Design notes on an 80-residue minibinder against a DUF4202 domain-containing protein

Target, a DUF4202 domain-containing protein from Pseudomonadota: MNRQCFDKAKALIDAANCEDPNREISEGKDWPKELLYSRRMSEMLERYAPDADDVMKLAVSAQHIQRWKSPRSDYPMDRKGYHQWRAELNKFHADTVADLLAKAGYENTFIARIMLIPV
Starting minibinder, 80 residues: SESVLEQIVRIIVEHADDAEDLIQKVRLMIVIIRKYLKGKFKKFLRELARDVKKIVKDYFPPDEVEKIKKFLKKQLEKAQ

Co-folded model of the target and the binder:
Amino acid sequence: MNRQCFDKAKALIDAANCEDPNREISEGKDWPKELLYSRRMSEMLERYAPDADDVMKLAVSAQHIQRWKSPRSDYPMDRKGYHQWRAELNKFHADTVADLLAKAGYENTFIARIMLIPV
Amino acid sequence: SESVLEQIVRIIVEHADDAEDLIQKVRLMIVIIRKYLKGKFKKFLRELARDVKKIVKDYFPPDEVEKIKKFLKKQLEKAQ
């Protein structure tokens, strides 16, 4: 596994989530909301699955990538609206994460493995 | 003070847009952790379900809480 690609991918995911205009206070510090979520989910993975591979680590770090760009409230607040939202969210997530992983230097075969993990 | 699992559950609940989104987040956590937490998965799932049921009452109206409880019951039944 390429450590430099992993570190760059984590940095690109974090930078994307740092753009979050929404803020949250945690441990006395002001955080971009989606950056904090990504950090907490990565901490969860480390605690319960310390043997997880880089595919799973990146999938979890990026699972909520830039979620503010696809607000649930833009869709009808019913079951049909939820499924419409999920469809558009899945497309946005796939496009965004694949682009960041390619920029980090990952090959398409690695990127495809991450795309198989649900969001 | 809350346990580590309670803290993780609270963050997931606080970031969920509605009950269906919460269910998806919890389902993903279950799928991921099941792959790695072999013989202790049933215990983890019981504790997760307990903490989710406790915490969602503060964030969702009763009809949405019931949807979440039904989902958790199905997950616990599958693990039996």
């Amino acid at each position: 596994m390429n450590r430099q690609c992993f570190d760059k991918a984590k940095a690109l995911i974090d930078a994307a989530n740092c753009e979050d205009p929404n803020r949250e206070i945690s441990e006395g510090k002001d955080w971009p909301k989606e950056l904090l979520y990504s950090r907490r989910m990565s901490e969860m993975l480390e605690r319960y699955a310390p043997d997880a591979d880089d595919v799973m680590k990146l999938a979890v770090s990026a699972q909520h990538i830039q979620r503010w760009k696809s607000p649930r409230s833009d869709y009808p607040m019913d079951r049909k609206g939820y499924h419409q939202w999920r469809a558009e969210l899945n497309k946005f997530h796939a496009d965004t994460v694949a682009d960041l992983l390619a920029k980090a230097g990952y090959e398409n075969t690695f990127i495809a493995r991450i795309m198989l993990i649900p969001v | 003070s809350e346990s580590v699992l309670e803290q993780i559950v609270r963050i997931i609940v606080e970031h969920a847009d509605d009950a269906e989104d919460l269910i998806q987040k919890v389902r993903l956590m279950i799928v991921i952790i099941r792959k790695y937490l072999k013989g202790k998965f049933k215990k983890f799932l019981r504790e997760l379900a307990r903490d989710v049921k406790k915490i969602v009452k503060d964030y969702f109206p009763p009809d949405e809480v019931e949807k979440i409880k039904k989902f958790l019951k199905k997950q616990l039944e599958k693990a039996q």

The binding effects and the structures described here are computed predictions; none of them has been measured. The template is the best design so far, and each mutant is compared with it.

The site on the target is mostly helical. Its middle is greasy and aromatic, with Y37, M41, M44, Y48 and M56. One side is rich in positive charge, with R67, R72, R79 and R86 around Y82 and W85. A loop at A49 to D53 and a short tail at I117 to V119 complete it. The starting binder lays helices 1 and 2 across this surface. I8, I11 and I12 of helix 1 meet the greasy middle, D18, E20 and D21 pair with target arginines, Y36 covers the A49 loop, and F44 of helix 3 rests against Y48.

1. The first mutant carries Y to F at position 36, near the end of helix 2. In the template, Y36 lies against A49, A52 and M56 of the target. Predicted binding is weaker, and the template stands. F36 keeps all three contacts and adds D51, so the contacts do not account for the loss. The substitution removes only a hydroxyl, which suggests that this polar group is useful here.

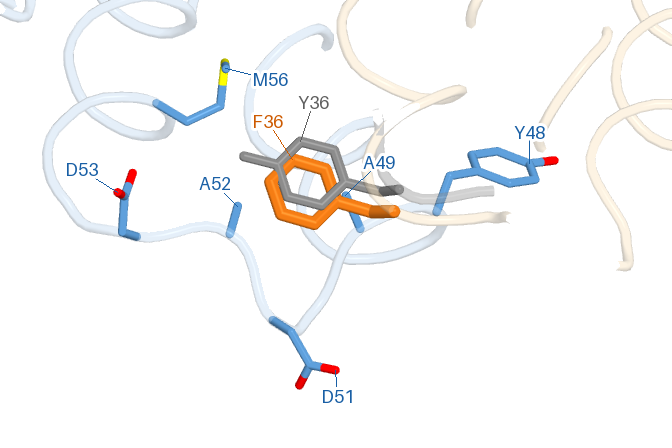
Close-up of Y36F, with the old side chain in gray, the new one in orange and target residues in blue, among them A49, D51, A52 and M56. Dashes in these pictures mark polar contacts in a single prediction; the text counts only contacts that most of the models share.

2. The next substitution is K to V at position 35, also in helix 2. K35 has no steady contact with the target. The mutant is predicted to impair binding, so K35 stays. V35 touches nothing on the target either, while the neighboring Y36 picks up D51. The interface contacts leave this result unexplained.

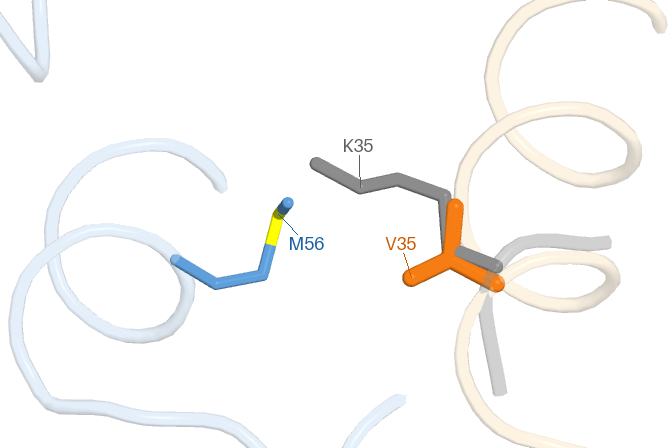
Close-up of K35V, with M56 of the target.

3. Two substitutions in helix 2 come together: Q to D at position 24 and Y to W at position 36. Q24 makes only marginal contact with Y82, R86 and V119, while Y36 holds A49, A52 and M56. The pair brings a predicted loss, and the template is unchanged. D24 now hydrogen-bonds to Y82, W36 adds D51 to the old contacts, and I32 reaches V60. The model thus shows more contacts but weaker predicted binding, and it cannot say which substitution is responsible.

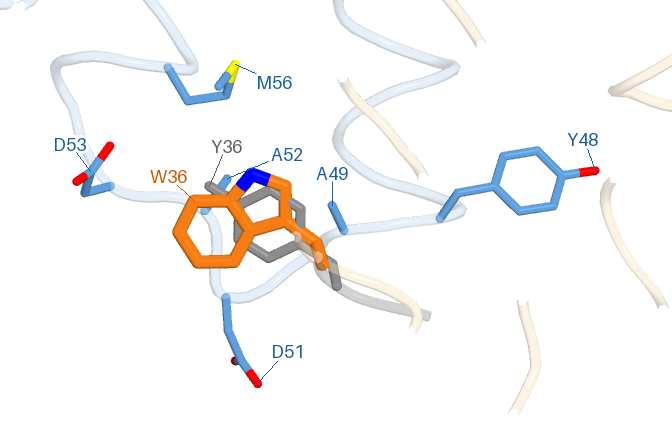
Close-up of Y36W, with A49, D51, A52 and M56 of the target.

4. This mutant combines E to I at position 20 with D to A at position 21, both at the start of helix 2. E20 forms a salt bridge with R79 and packs against Y82; D21 forms one with R67 and packs against W85. Predicted affinity decreases, and both acids are kept. Neither I20 nor A21 has a steady contact with the target, and nearby D17 loses R72 while K25 loses Y37 and H64. The likely reason is the removal of two negative charges facing arginines, though the shares of the two substitutions stay unknown.

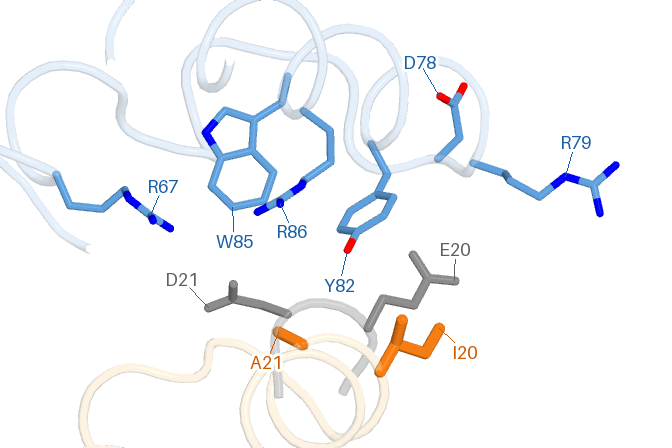
Close-up of E20I and D21A, with R67, R79, Y82 and W85 of the target.

5. Here I becomes N at position 12, in the middle of helix 1, and R becomes K at position 27 in helix 2. I12 packs against M41, and R27 has no steady contact. Predicted binding is improved, and this mutant becomes the template. N12 hydrogen-bonds to Y37 while touching both Y37 and M41, and K27 now lies against P118. V4 and I8 also reach Y48, and the backbone of L5 hydrogen-bonds to it. A polar side chain beside the tyrosine may help, but the two substitutions were not separated.

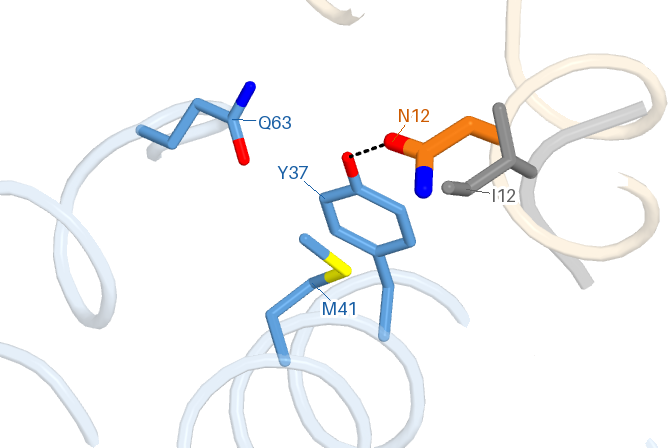
Close-up of I12N, with Y37 and M41 of the target.

6. Three substitutions are made at once: V to R at position 4, K to R at position 25 and V to F at position 31. V4 packs against R47 and Y48. K25 hydrogen-bonds to H64 but sits close to the like charge of R67. V31 packs against P118. The mutant is predicted to improve binding and becomes the new template. R4 forms a salt bridge with E43 and still touches R47; R25 loses the bond to H64 and remains near R67; F31 keeps P118. The binder also shifts on the target, and H15 gains a hydrogen bond to E24. The new salt bridge is a plausible contributor, but no single substitution can be credited.

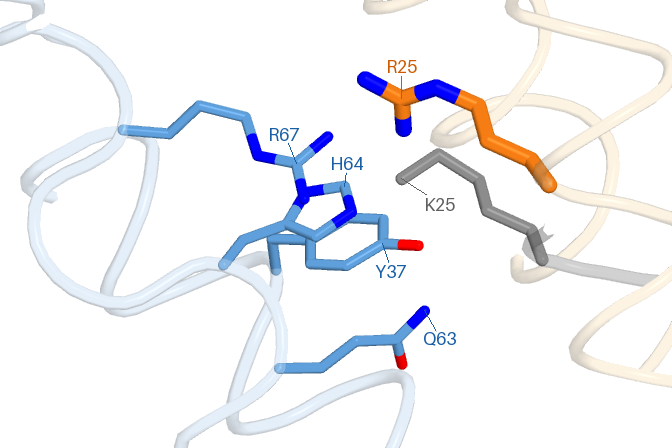
Close-up of K25R, with H64 and R67 of the target.

7. E to D at position 20 is paired with L to K at position 37, in the loop after helix 2. E20 packs against Y82 in this template, and L37 packs against Y48. The result is a large predicted loss, and the template holds. D20 still touches Y82, and K37 still touches Y48, even adding a hydrogen bond to its backbone. The binder shifts again, and N12 exchanges Y37 for M41. That exchange may be part of the cost, though the pair leaves the cause open.

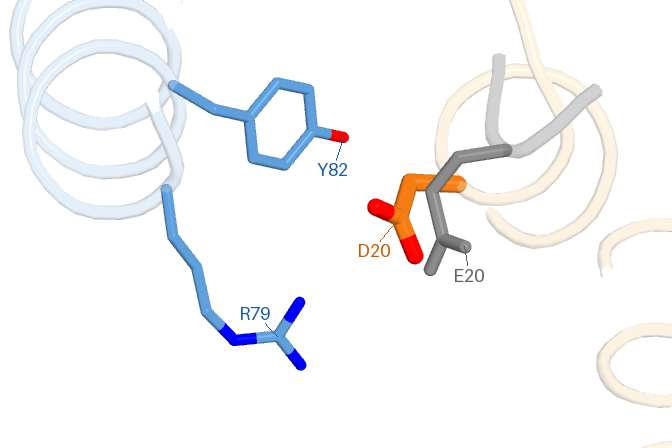
Close-up of E20D, with R79 and Y82 of the target.

8. Three aromatic positions or neighbors change: L to F at position 28, F to W at position 31 and F to A at position 44. L28 touches P118 and V119, F31 touches P118, and F44 touches Y48. Predicted binding is reduced, so the template remains. F28 and W31 spread over M56, I117 and P118, with F28 also reaching V60 and Q63, but A44 has no steady contact. Losing the aromatic ring beside Y48 may outweigh the added surface, although the three substitutions are not separated.

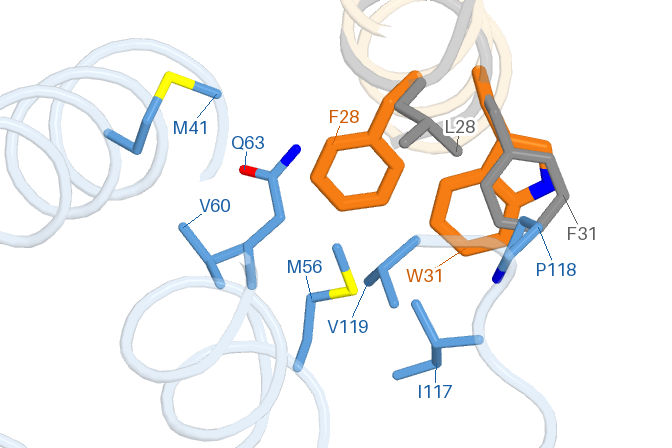
Close-up of L28F and F31W, with M56, V60, Q63, I117, P118 and V119 of the target.

9. This mutant has D to V at position 17, in the loop before helix 2, E to P at position 20 and Y to R at position 36. D17 packs against R72, E20 against Y82, and Y36 against A49, A52 and M56. Predicted binding is far weaker, and the template is kept. V17 loses its contact and P20 nearly loses Y82, while R36 keeps its neighbors and hydrogen-bonds to the backbone of D51. Two negative charges disappear from an arginine-rich area, a likely part of the loss, but the blame cannot be divided.

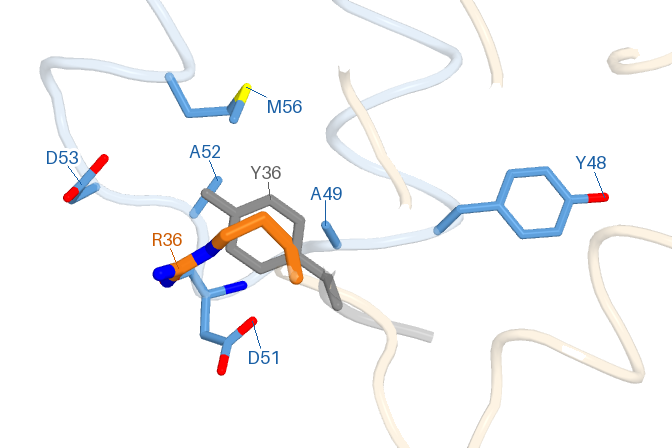
Close-up of Y36R, with A49, D51, A52 and M56 of the target.

10. A single substitution, F to D at position 44, is made in helix 3, where F44 packs against Y48. Predicted affinity decreases sharply, and F44 stays. D44 still touches Y48, and elsewhere D21 gains a salt bridge with R67 while L28 loses P118. The probable reason is that a small charged group replaces an aromatic one against a tyrosine.

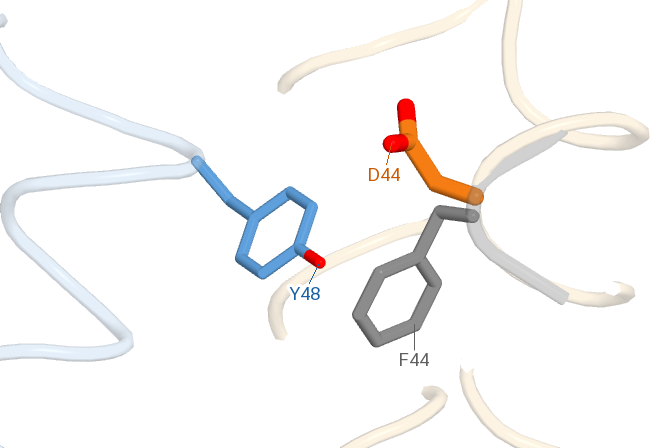
Close-up of F44D, with Y48 of the target.

11. N becomes T at position 12. N12 hydrogen-bonds to Y37 and packs against it. The mutant is predicted to impair binding severely, and the template keeps N12. T12 still packs against Y37 but no longer hydrogen-bonds to it, and I11 loses Y37 as well. New salt bridges from D17 and D21 to R67 do not make up for this. The missing hydrogen bond is the likeliest reason.

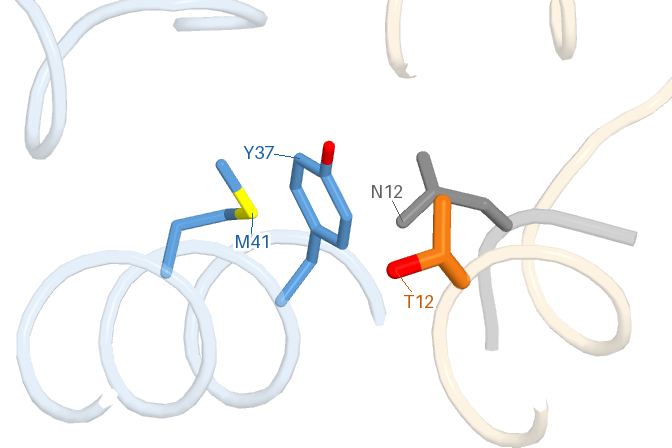
Close-up of N12T, with Y37 and M41 of the target.

12. E to D at position 20 is now made alone, against the same template as in paragraph 7. E20 packs against Y82. There is a predicted loss, smaller than the one seen with L37K alongside, and E20 stays. D20 keeps Y82 and adds a backbone hydrogen bond to it, but L28 loses V119 and I33 loses M44. The charge is unchanged, so the shorter side chain is the probable cause.

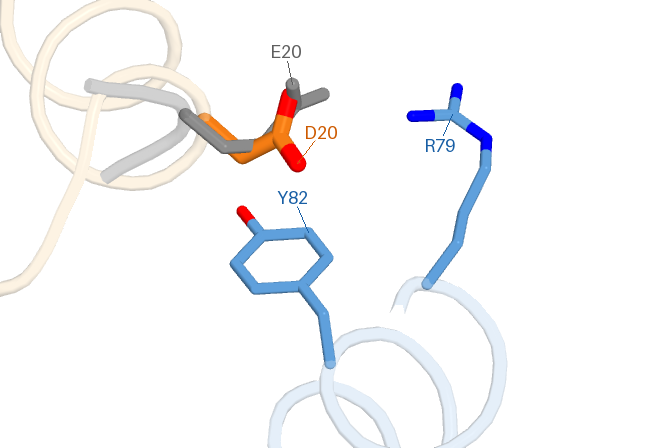
Close-up of E20D, with R79 and Y82 of the target.

13. I becomes Y at position 11 in helix 1. I11 packs against L36, Y37 and R40. Predicted binding is much weaker, and the template stays. Y11 hydrogen-bonds to E34 and touches Y37 and H64, but L36 and R40 are lost, N12 no longer packs against Y37, and H15 leaves K33. The larger ring probably disturbs its neighbors more than its new bond repays.

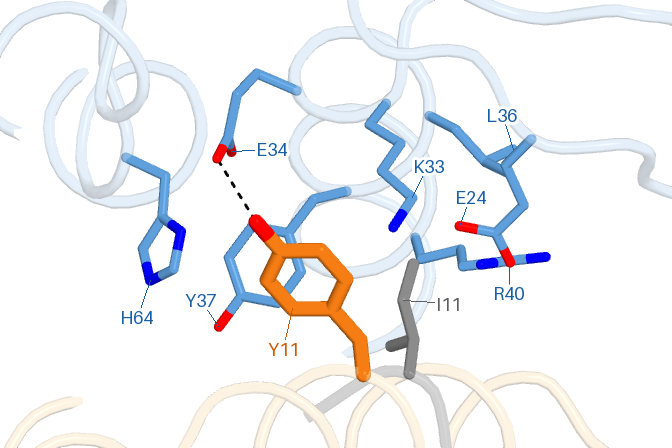
Close-up of I11Y, with E34, L36, Y37, R40 and H64 of the target.

14. E to D at position 20 is joined by F to E at position 44. E20 packs against Y82 and F44 against Y48. The pair gives a large predicted loss, and the template is retained. D20 keeps Y82, whereas E44 hardly meets Y48. D21 gains a salt bridge with R67, but H15 loses Y37. Exchanging the aromatic ring for a charge likely adds to the cost of the shorter acid, although this mutant alone does not prove it.

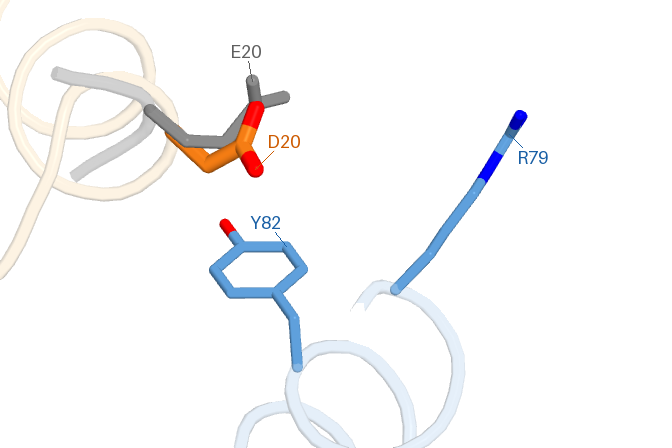
Close-up of E20D, with R79 and Y82 of the target.

15. I becomes Q at position 8 in helix 1, where I8 packs against M44. Predicted binding is essentially unchanged, and the template is not replaced. Q8 still packs against M44. The binder shifts, H15 gains hydrogen bonds to E34 and H64, and N12 loses its packing on Y37. These gains and losses may roughly cancel.

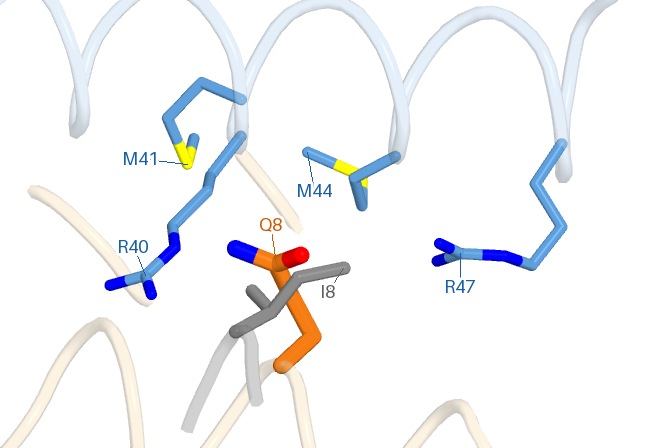
Close-up of I8Q, with M44 of the target.

16. R becomes M at position 25 in helix 2. R25 sits near R67, positive charge against positive charge. Predicted binding is stronger, and this mutant becomes the template. M25 packs against Y37 and H64, while the binder shifts so that I8 reaches Y48 and N12 regains M41. Relief from the like charge, with a greasy side chain in its place, is the likely reason.

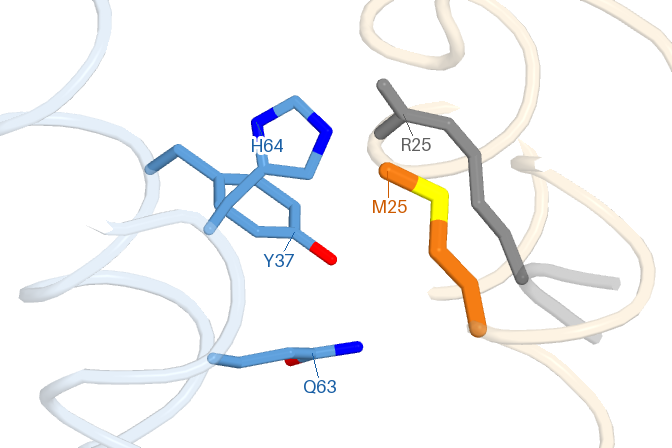
Close-up of R25M, with Y37 and H64 of the target.

The M25 mutant is the overall best, with a large predicted gain over the starting design. It differs from the start by V4R, I12N, K25M, R27K and V31F.

Final design: SESRLEQIVRINVEHADDAEDLIQMVKLMIFIIRKYLKGKFKKFLRELARDVKKIVKDYFPPDEVEKIKKFLKKQLEKAQ

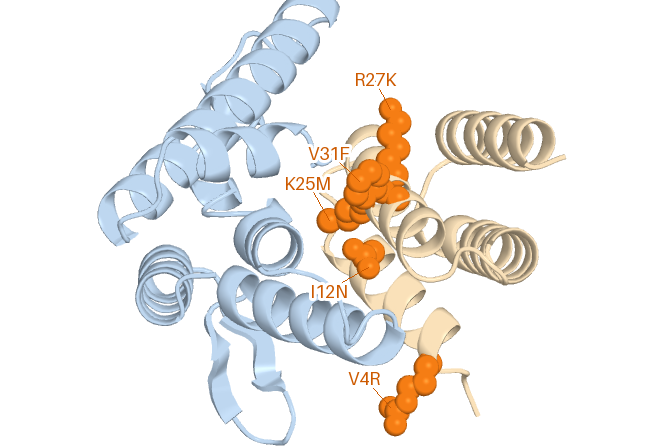
The whole final complex, with the target in pale blue, the binder in pale orange and the side chains that differ from the start as orange spheres.

What this target wants, as far as the predictions go, is a binder that matches each part of the site with a different chemistry. Around Y37, they favor asparagine at position 12, since threonine there costs much, and isoleucine rather than tyrosine at position 11. Position 25, between Y37, H64 and R67, favors an uncharged, greasy methionine over arginine. Position 8 tolerates either isoleucine or glutamine.

Against Y48, position 44 favors phenylalanine. Aspartate alone is costly there, and the mutants with alanine or glutamate also lose, though they carry other substitutions. Leucine at position 37 is a sensible choice, but lysine was tried only beside E20D. At the A49 loop, position 36 favors tyrosine: phenylalanine alone is worse, and tryptophan and arginine appear only in losing combinations.

Facing the arginines, the binder does best to keep its acids. In the final model D17 and D21 pair with R67, and D18 with R86. Glutamate at position 20 is favored over the shorter aspartate; the evidence on D17 and D21 comes only from combined substitutions. R4, K27 and F31 arrived in improved mutants, but their separate worth is unsettled, and R4 now lies near the like charge of R47. The predictions advise against placing positive charge beside R67, removing the aromatic ring at Y48, or judging a substitution by its number of contacts, since several mutants gained contacts and still lost predicted affinity.